# Mutating an antibody Fv against a Lar family protein

A tryptophan on a β-strand offered the largest side chain at this site on the target, a Lar family restriction alleviation protein. The binder was an antibody Fv. All structures and outcomes described here were predicted by computation, and none was tested experimentally.

Target: MKLPVCPDCGLPPEFHWKNYTFGSCSGSLKCPNEHYRVQHSYWAGGKNKARHALEQKWAEAVNKIEVKNG

Starting Fv: VH: EVQLQQSGAELVKPGASVKLSCTSSGFTIDDLNIQWVKQRPEEGLEWIGRIFTESGDTKYDPKFQGKATITVDTSSNTAYLQLNSLTSEDTALYYCTRLDLIDGTIKNYWGQGTLVTVSA VL: DIQMTQSPASLSASVGETVTITCRASGNIGDDLSWFQQKQGKSPQLLVYSASTLADGVPSRFSGSGSGTQYSLKINSLQPEDFGTYYCQHNKEAPYTFGGGTKLEIK

Co-folded model of the target and the binder:
């Protein structure tokens, strides 16, 4: 899936994944300059669904910014 | 106000099996961490295992492999613990406990416990 | 599998005192340690997770600390409702074993 770039810096967003206690996990999708960030928490084993959710959240966030400015 | 309601006390004979239930109020059981904990009379807590309800992934303490089976029925918001080949060592209070992820924060809920008594 | 050694096994203290309970892990569990309180005849309740994060609704007189293999639960200014049994549990990877417990009794 091709994600829209950061509306502020033009760079593509990057995934970051972190494991926490009890098998809880966090994923984020943010531009390298951290102008915008979306986040999604999940239990281990749900990474594919979490990736999809993050892609949708990022696309919605970028669209909301561009619609507001357009 | 999440509540976990566990099934009633069980009095069973050695060698039998039982299936304990734990019903959640308020939420669909889509992406939860349901765990089971054993506490023998006047003793500490022992972790039995857990299920992640979305993936169906289970893990057990090796002491309970083959003894315990954890399942969930999402249509009834109910998790189950099945205990096989019961012995007097299985006489205990069994708790279900639930972990939710809410914006990266863990919320934890406990059932009231189900007493299983194994008597010859 | 990682084993948790909890100390002391029992402790007597008066209302208003400060107490500390410790847990040691047999292997590195980073910050993946939780503390539970169990009052007589009641279900356990989560106090602390991720070594030092207070669970929602837990009074600030409770605090958790430690990392790696050594952890402490500190209770400042004990209240009557704090007496009971305290358990640590590691949550690094299954099995999530509990410590043996610490019974906190009124002096």
């Amino acid at each position: 899936m091709k994600l829209p770039v950061c509306p502020d810096c033009g760079l593509p967003p990057e995934f970051h994944w972190k494991n926490y206690t009890f098998g809880s996990c966090s994923g984020s999708l943010k531009c390298p300059n951290e102008h915008y960030r979306v986040q999604h928490s999940y239990w281990a084993g749900g990474k594919n669904k979490a990736r999809h959710a993050l892609e949708q959240k990022w696309a919605e966030a970028v669209n909301k910014i561009e619609v507001k400015n357009g | 106000e999440v509540q976990l309601q566990q099934s009633g006390a069980e009095l069973v004979k050695p060698g039998a099996s039982v299936k304990l239930s734990c019903t959640s109020s308020g939420f669909t059981i889509d992406d939860l961490n349901i765990q089971w904990v054993k506490q023998r009379p006047e003793e500490g807590l022992e972790w039995i295992g857990r299920i992640f309800t979305e993936s169906g992934d289970t893990k057990y303490d090796p002491k309970f492999q083959g003894k315990a089976t954890i399942t969930v029925d999402t249509s009834s918001n109910t998790a189950y613990l099945q205990l096989n080949s019961l012995t007097s060592e299985d006489t205990a209070l069994y708790y279900c406990t639930r972990l939710d992820l809410i914006d990266g924060t863990i919320k934890n809920y406990w059932g009231q416990g189900t007493l299983v008594t194994v008597s010859a | 599998d990682i084993q948790m050694t909890q100390s002391p096994a029992s402790l007597s203290a008066s209302v208003g005192e400060t107490v500390t309970i410790t847990c040691r892990a047999s292997g590195n569990i980073g910050d993946d340690l939780s503390w539970f309180q169990q009052k007589q005849g009641k279900s356990p309740q989560l106090l602390v997770y991720s070594a030092s994060t207070l669970a929602d609704g837990v009074p600030s007189r409770f605090s958790g600390s430690g990392s790696g293999t050594q952890y402490s639960l500190k209770i400042n200014s004990l209240q009557p409702e704090d007496f009971g049994t305290y358990y640590c549990q590691h949550n690094k990877e299954a099995p999530y074993t509990f410590g043996g417990g610490t019974k906190l009794e009124i002096k």

Numbering is sequential along each chain. Binder residues are marked VH or VL, and unmarked residues belong to the target. Each variant was made from, and compared with, the running best.

## VH Leu101Asn

VH Leu101, in CDR-H3, lay against Ser24, Ser41, Tyr42 and Trp43. There was reason to expect much stronger binding with asparagine, and this variant became the running best.

The asparagine still touched Ser24 and Trp43 and hydrogen-bonded to the backbones of Cys25 and Tyr42. Nearby, VH Asp103 gained contacts with Ser26, Gln39 and Ser41. The amide probably satisfied backbone polar groups that leucine could only cover.

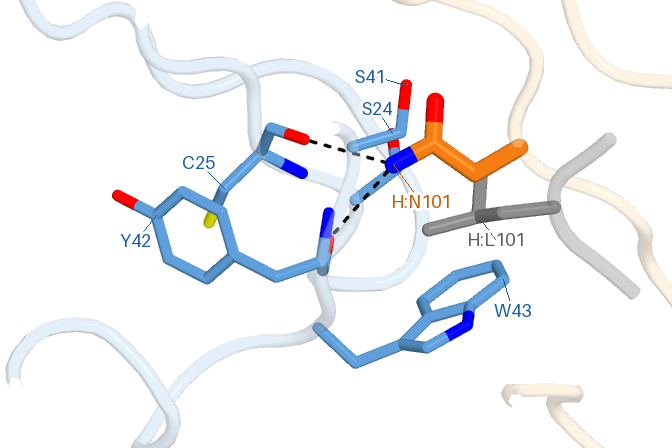
VH Leu101Asn, old side chain gray and new orange, with target Ser24, Cys25, Ser41, Tyr42 and Trp43 in blue. In every panel, a dashed line is a polar contact in that particular model; the text follows the consensus of the predictions, so the two can differ.

## VH Asp31Phe/VH Phe52Ile/VL Ser50Ala

VH Asp31 touched Trp43 and made a backbone hydrogen bond to it, VH Phe52 rested on Trp43 and Ala44, and VL Ser50 grazed Thr21. Predicted affinity fell sharply.

No reliable binding arrangement emerged. Losing the ring beside Trp43 may have contributed, but the three effects could not be separated.

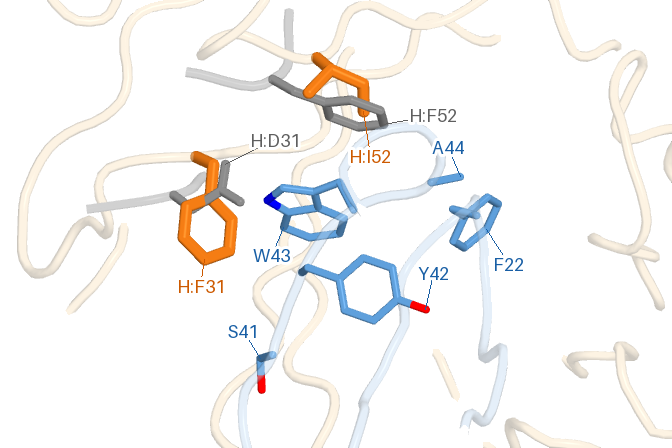
VH Asp31Phe/VH Phe52Ile with Phe22, Ser41, Tyr42, Trp43 and Ala44.

## VH Leu32Trp/VH Asp103His/VL Ser34Met

VH Leu32 brushed Trp43, and VL Ser34 adjoined Phe22. VH Asp103 formed a salt bridge with Arg37, hydrogen-bonded to Ser26 and Ser41, and touched Gln39. With these mutations, the Fv was predicted to be a far looser partner.

The complex could not be modelled confidently. Loss of the negative charge and crowding by two larger side chains were both plausible causes.

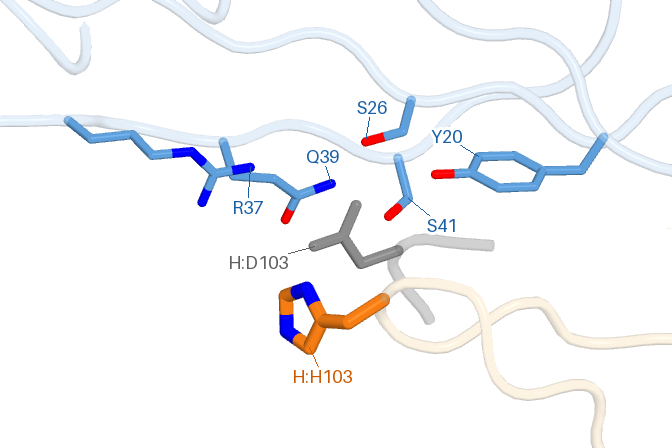
VH Asp103His, overlaid on the earlier design's pose, with Tyr20, Ser26, Arg37, Gln39 and Ser41.

## VH Gly104Leu/VL Ser34Gly/VL Ser50Gly

VH Gly104 scarcely reached Tyr20, while the two VL serines bordered Phe22 and Thr21. There was reason to expect weaker binding from this combination.

The leucine reached Lys18, Tyr20 and Ser24 through Ser26, but VL Gly34 hardly met Phe22. Contacts shifted elsewhere, with VH Asn33 and VL Asp32 losing hydrogen bonds to Phe22 and Thr21, respectively. The new contacts apparently did not compensate.

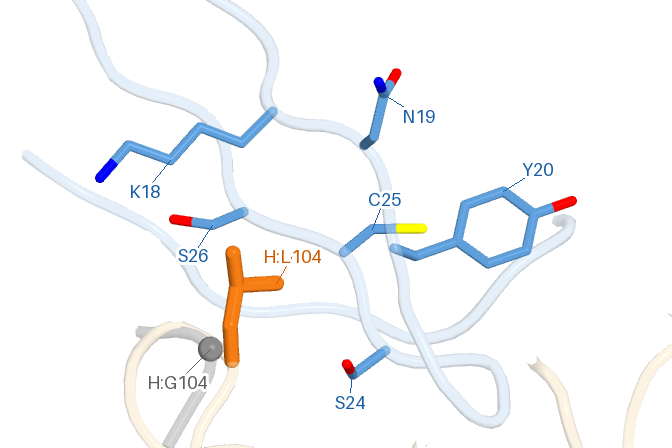
VH Gly104Leu with Lys18, Asn19, Tyr20, Ser24, Cys25 and Ser26.

## VH Phe52His

VH Phe52, in CDR-H2, covered Trp43 and Ala44. Predicted affinity after this single mutation was greatly reduced.

The variant had no dependable docked position. Histidine is aromatic but smaller and more polar, and probably matched this hydrophobic patch poorly.

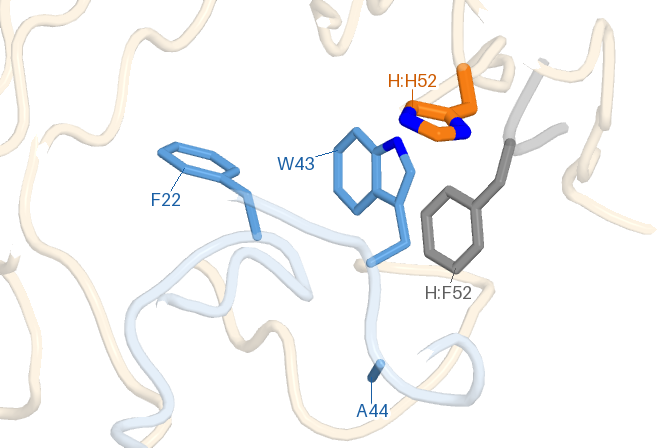
VH Phe52His with Phe22, Trp43 and Ala44.

## VH Asp103Arg

VH Asp103 paired with Arg37 amid its contacts to Ser26, Gln39 and Ser41. With arginine here, the target was expected to find the Fv a much looser partner.

No convincing complex formed in the model. Reversing the charge likely replaced attraction to Arg37 with repulsion. Histidine, tried earlier, had also lacked the carboxylate.

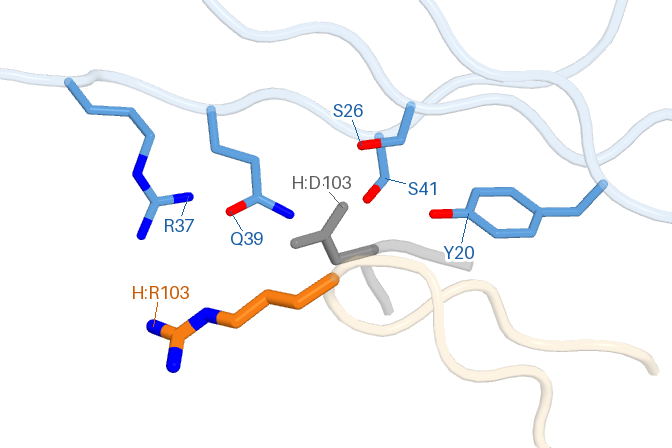
VH Asp103Arg with Tyr20, Ser26, Arg37, Gln39 and Ser41.

## VH Leu99Phe/VL Ser34Asp/VL Tyr49Phe

VH Leu99 touched both Phe22 and Trp43, VL Ser34 met Phe22, and the framework residue VL Tyr49 lay against Thr21. There was reason to expect far weaker binding.

The binding mode became uncertain. A bulkier residue between the target's rings, or a charge beside Phe22, could have been responsible.

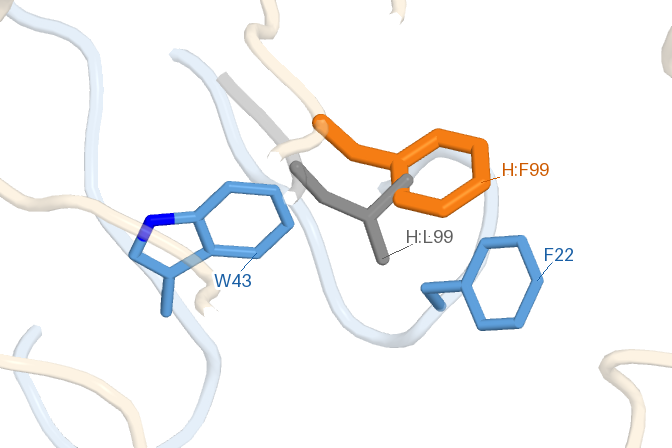
VH Leu99Phe with Phe22 and Trp43.

## VH Asp31Gln/VH Asn33Val/VH Asn101Tyr

All three original residues touched Trp43. VH Asn33 also hydrogen-bonded to the Phe22 backbone, and VH Asn101 to those of Cys25 and Tyr42. Modelled affinity dropped steeply.

The Fv could not be placed with confidence. Tyrosine probably could not reproduce the compact amide's bonds at VH 101, although the other mutations may have shared the cost.

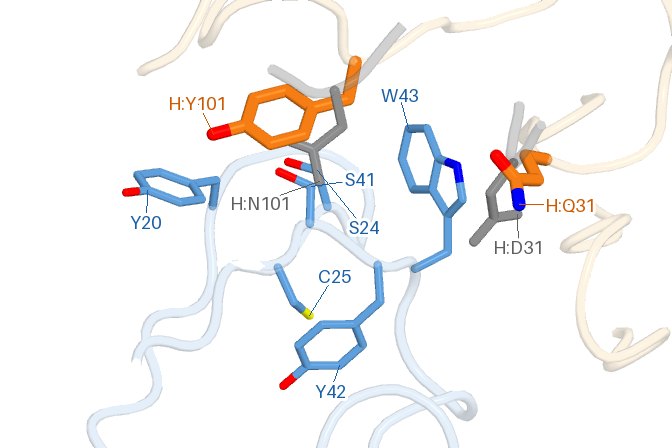
VH Asn101Tyr/VH Asp31Gln with Tyr20, Ser24, Cys25, Ser41, Tyr42 and Trp43.

## VH Asp100Glu/VL Ser34Tyr/VL Ser50Gly

VH Asp100 and VL Ser50 lightly touched Trp43 and Thr21, respectively, and VL Ser34 sat against Phe22. Together, the mutations were predicted to make a far looser partner.

Again no trustworthy arrangement appeared. Tyrosine may have crowded Phe22, but VL 34 was never mutated alone.

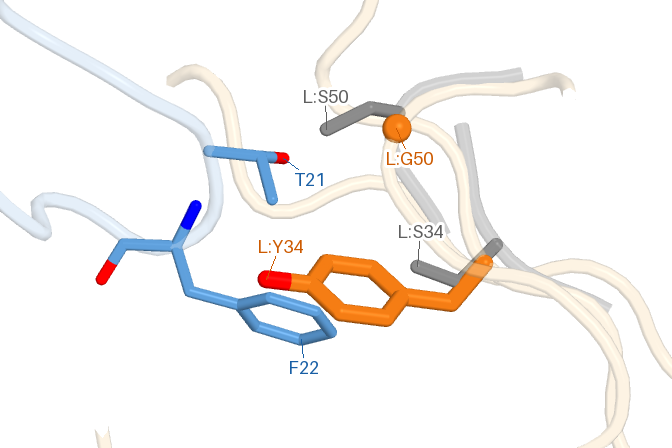
VL Ser34Tyr/VL Ser50Gly, overlaid on the earlier design's pose, with Thr21 and Phe22.

## VH Phe52Val

The ring of VH Phe52 spanned Trp43 and Ala44. There was reason to expect weaker binding with valine.

Valine reached only Trp43. VH Ile106 gained contact with Phe22, but VH Asn33 lost its hydrogen bond there and VL Tyr96 its packing. Valine's milder penalty than histidine's suggested that nonpolar character mattered as well as size.

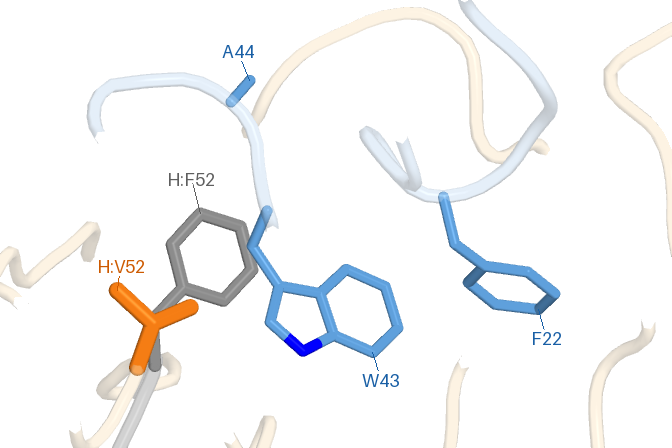
VH Phe52Val with Phe22, Trp43 and Ala44.

## VH Gly104Arg

VH Gly104 made only glancing contact with Tyr20. Predicted affinity after the mutation was reduced.

Arginine lay along Tyr20 and Ser26 and made a backbone hydrogen bond to Ser41, but brought positive charge near Arg37. VH Asp103 lost its Ser26 bond and Gln39 packing. Repulsion probably contributed, and the earlier leucine variant was consistent with bulk also being unwelcome.

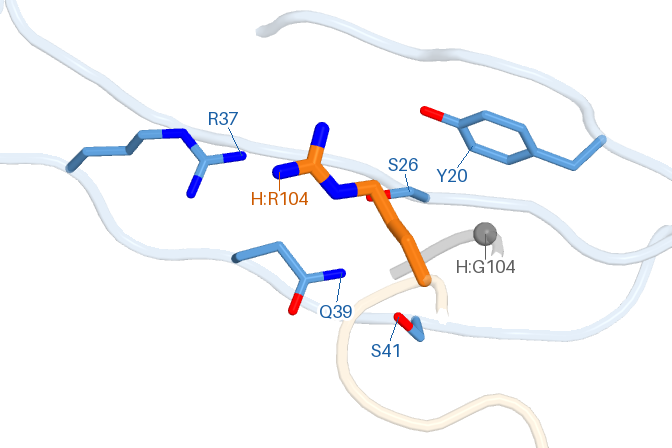
VH Gly104Arg with Tyr20, Ser26, Arg37, Gln39 and Ser41.

## VH Ile106Leu

VH Ile106, in CDR-H3, skimmed Thr21, Ser24 and Trp43. With leucine, the Fv was predicted to be a tighter partner, and it became the running best.

Leucine settled against Phe22, as did VH Gln35 and VL Gln89. Moving the branch one carbon outward apparently let the pocket close more snugly around the ring.

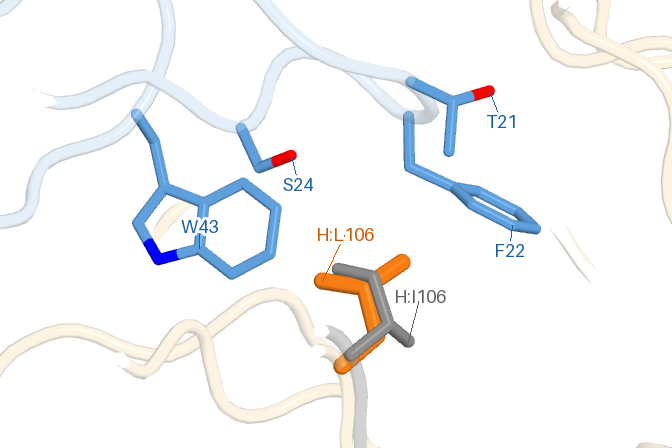
VH Ile106Leu with Thr21, Phe22, Ser24 and Trp43.

## VL Ser50Lys

VL Ser50, in CDR-L2, only just reached Thr21. There was reason to expect weaker binding with lysine.

Lysine made fuller contact with Thr21, so the contacts did not explain the decline.

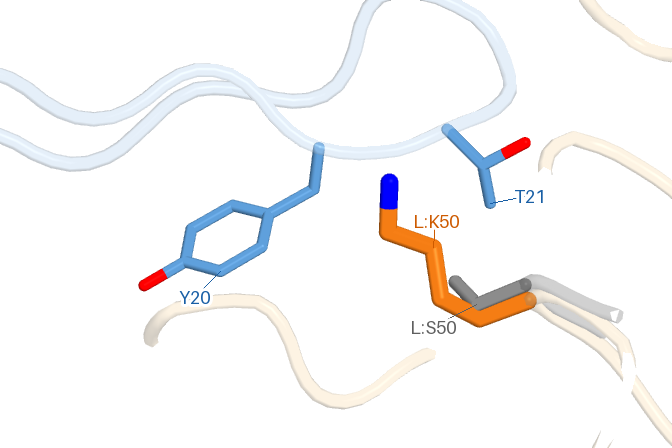
VL Ser50Lys with Tyr20 and Thr21.

## VH Asn33Met/VH Ile102Ser/VH Thr105Ile

VH Asn33, in CDR-H1, touched Trp43 and hydrogen-bonded to the Phe22 backbone. VH Ile102 grazed Ser41, and VH Thr105 had no consistent contact. Predicted affinity improved, and all three mutations entered the running best.

Methionine gave up the hydrogen bond but lay against both Phe22 and Trp43, a setting suited to a flexible, nonpolar side chain. The other two positions remained peripheral, and VH Asp103 lost a hydrogen bond to Gln39. No variant isolated the source of the gain.

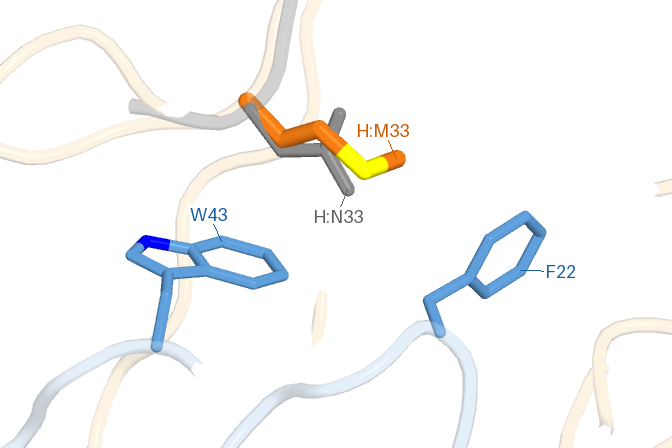
VH Asn33Met with Phe22 and Trp43.

## VH Leu32Ser/VL Asp31Thr/VL Tyr96Phe

VH Leu32 brushed Trp43, and VL Asp31 had no lasting contact. VL Tyr96 leaned on Phe22 and hydrogen-bonded to its backbone. The mutated Fv was predicted to be an essentially unchanged partner, so the running best stood.

Phenylalanine kept the packing without the hydrogen bond, and the other contacts were unaltered. The hydroxyl seemed dispensable, at least in this combination.

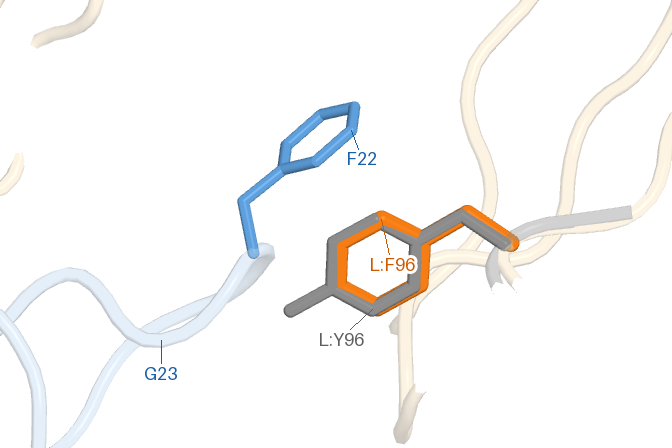
VL Tyr96Phe with Phe22 and Gly23.

## VH Met33Leu/VH Phe52Tyr/VH Leu106Phe

VH Met33 bridged Phe22 and Trp43, VH Phe52 covered Trp43 and Ala44, and VH Leu106 met Phe22. There was reason to expect much weaker binding.

Leucine retained both rings, tyrosine lost Ala44 but bonded to the Phe22 backbone, and phenylalanine spread across Thr21, Phe22 and Ser24. VL Ser34 and VL Gln89 lost Phe22, suggesting an overfilled pocket.

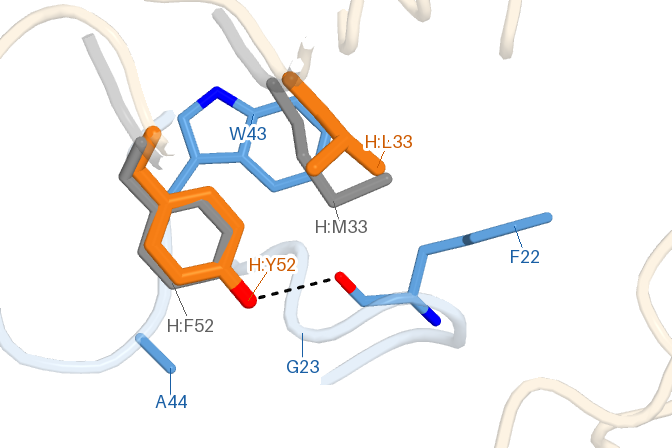
VH Phe52Tyr/VH Met33Leu with Phe22, Gly23, Trp43 and Ala44.

## The final design

The overall best carried VH Asn33Met/Leu101Asn/Ile102Ser/Thr105Ile/Ile106Leu, with VL unchanged. It had a confidently modelled interface and was predicted to bind far better than the starting Fv.

Final Fv: VH: EVQLQQSGAELVKPGASVKLSCTSSGFTIDDLMIQWVKQRPEEGLEWIGRIFTESGDTKYDPKFQGKATITVDTSSNTAYLQLNSLTSEDTALYYCTRLDNSDGILKNYWGQGTLVTVSA VL: DIQMTQSPASLSASVGETVTITCRASGNIGDDLSWFQQKQGKSPQLLVYSASTLADGVPSRFSGSGSGTQYSLKINSLQPEDFGTYYCQHNKEAPYTFGGGTKLEIK

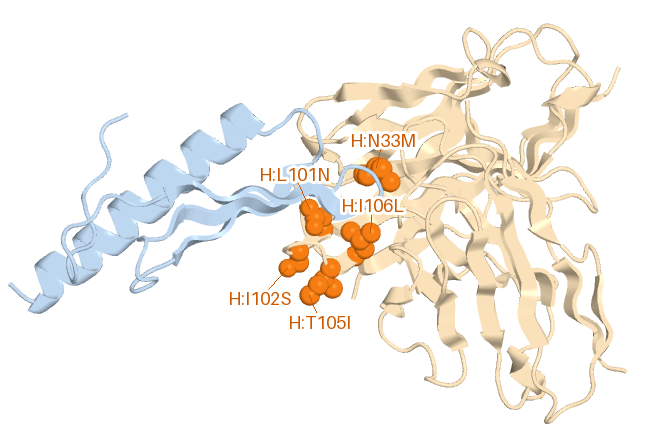
The final complex, target pale blue and binder pale orange, with side chains that differ from the start as orange spheres.

## What the target wants

The predictions favored close, largely nonpolar packing around Phe22 and Trp43. VH Met33 and VH Leu99 touched both rings, VH Phe52 covered Trp43 and Ala44, and VH Leu106 joined VL Ser34, VL Gln89, VL Asn91 and an aromatic ring at VL 96 around Phe22.

Along the strands, they favored polar partners: a compact amide at VH 101 for the Cys25 and Tyr42 backbones, and a carboxylate at VH 103 for Arg37 and Ser26.

They disfavored positive charge near Arg37, smaller or more polar replacements for VH Phe52, large side chains at VH 104, and lysine at VL 50. Extra bulk around Phe22 also appeared costly, though that evidence came only from combined mutations.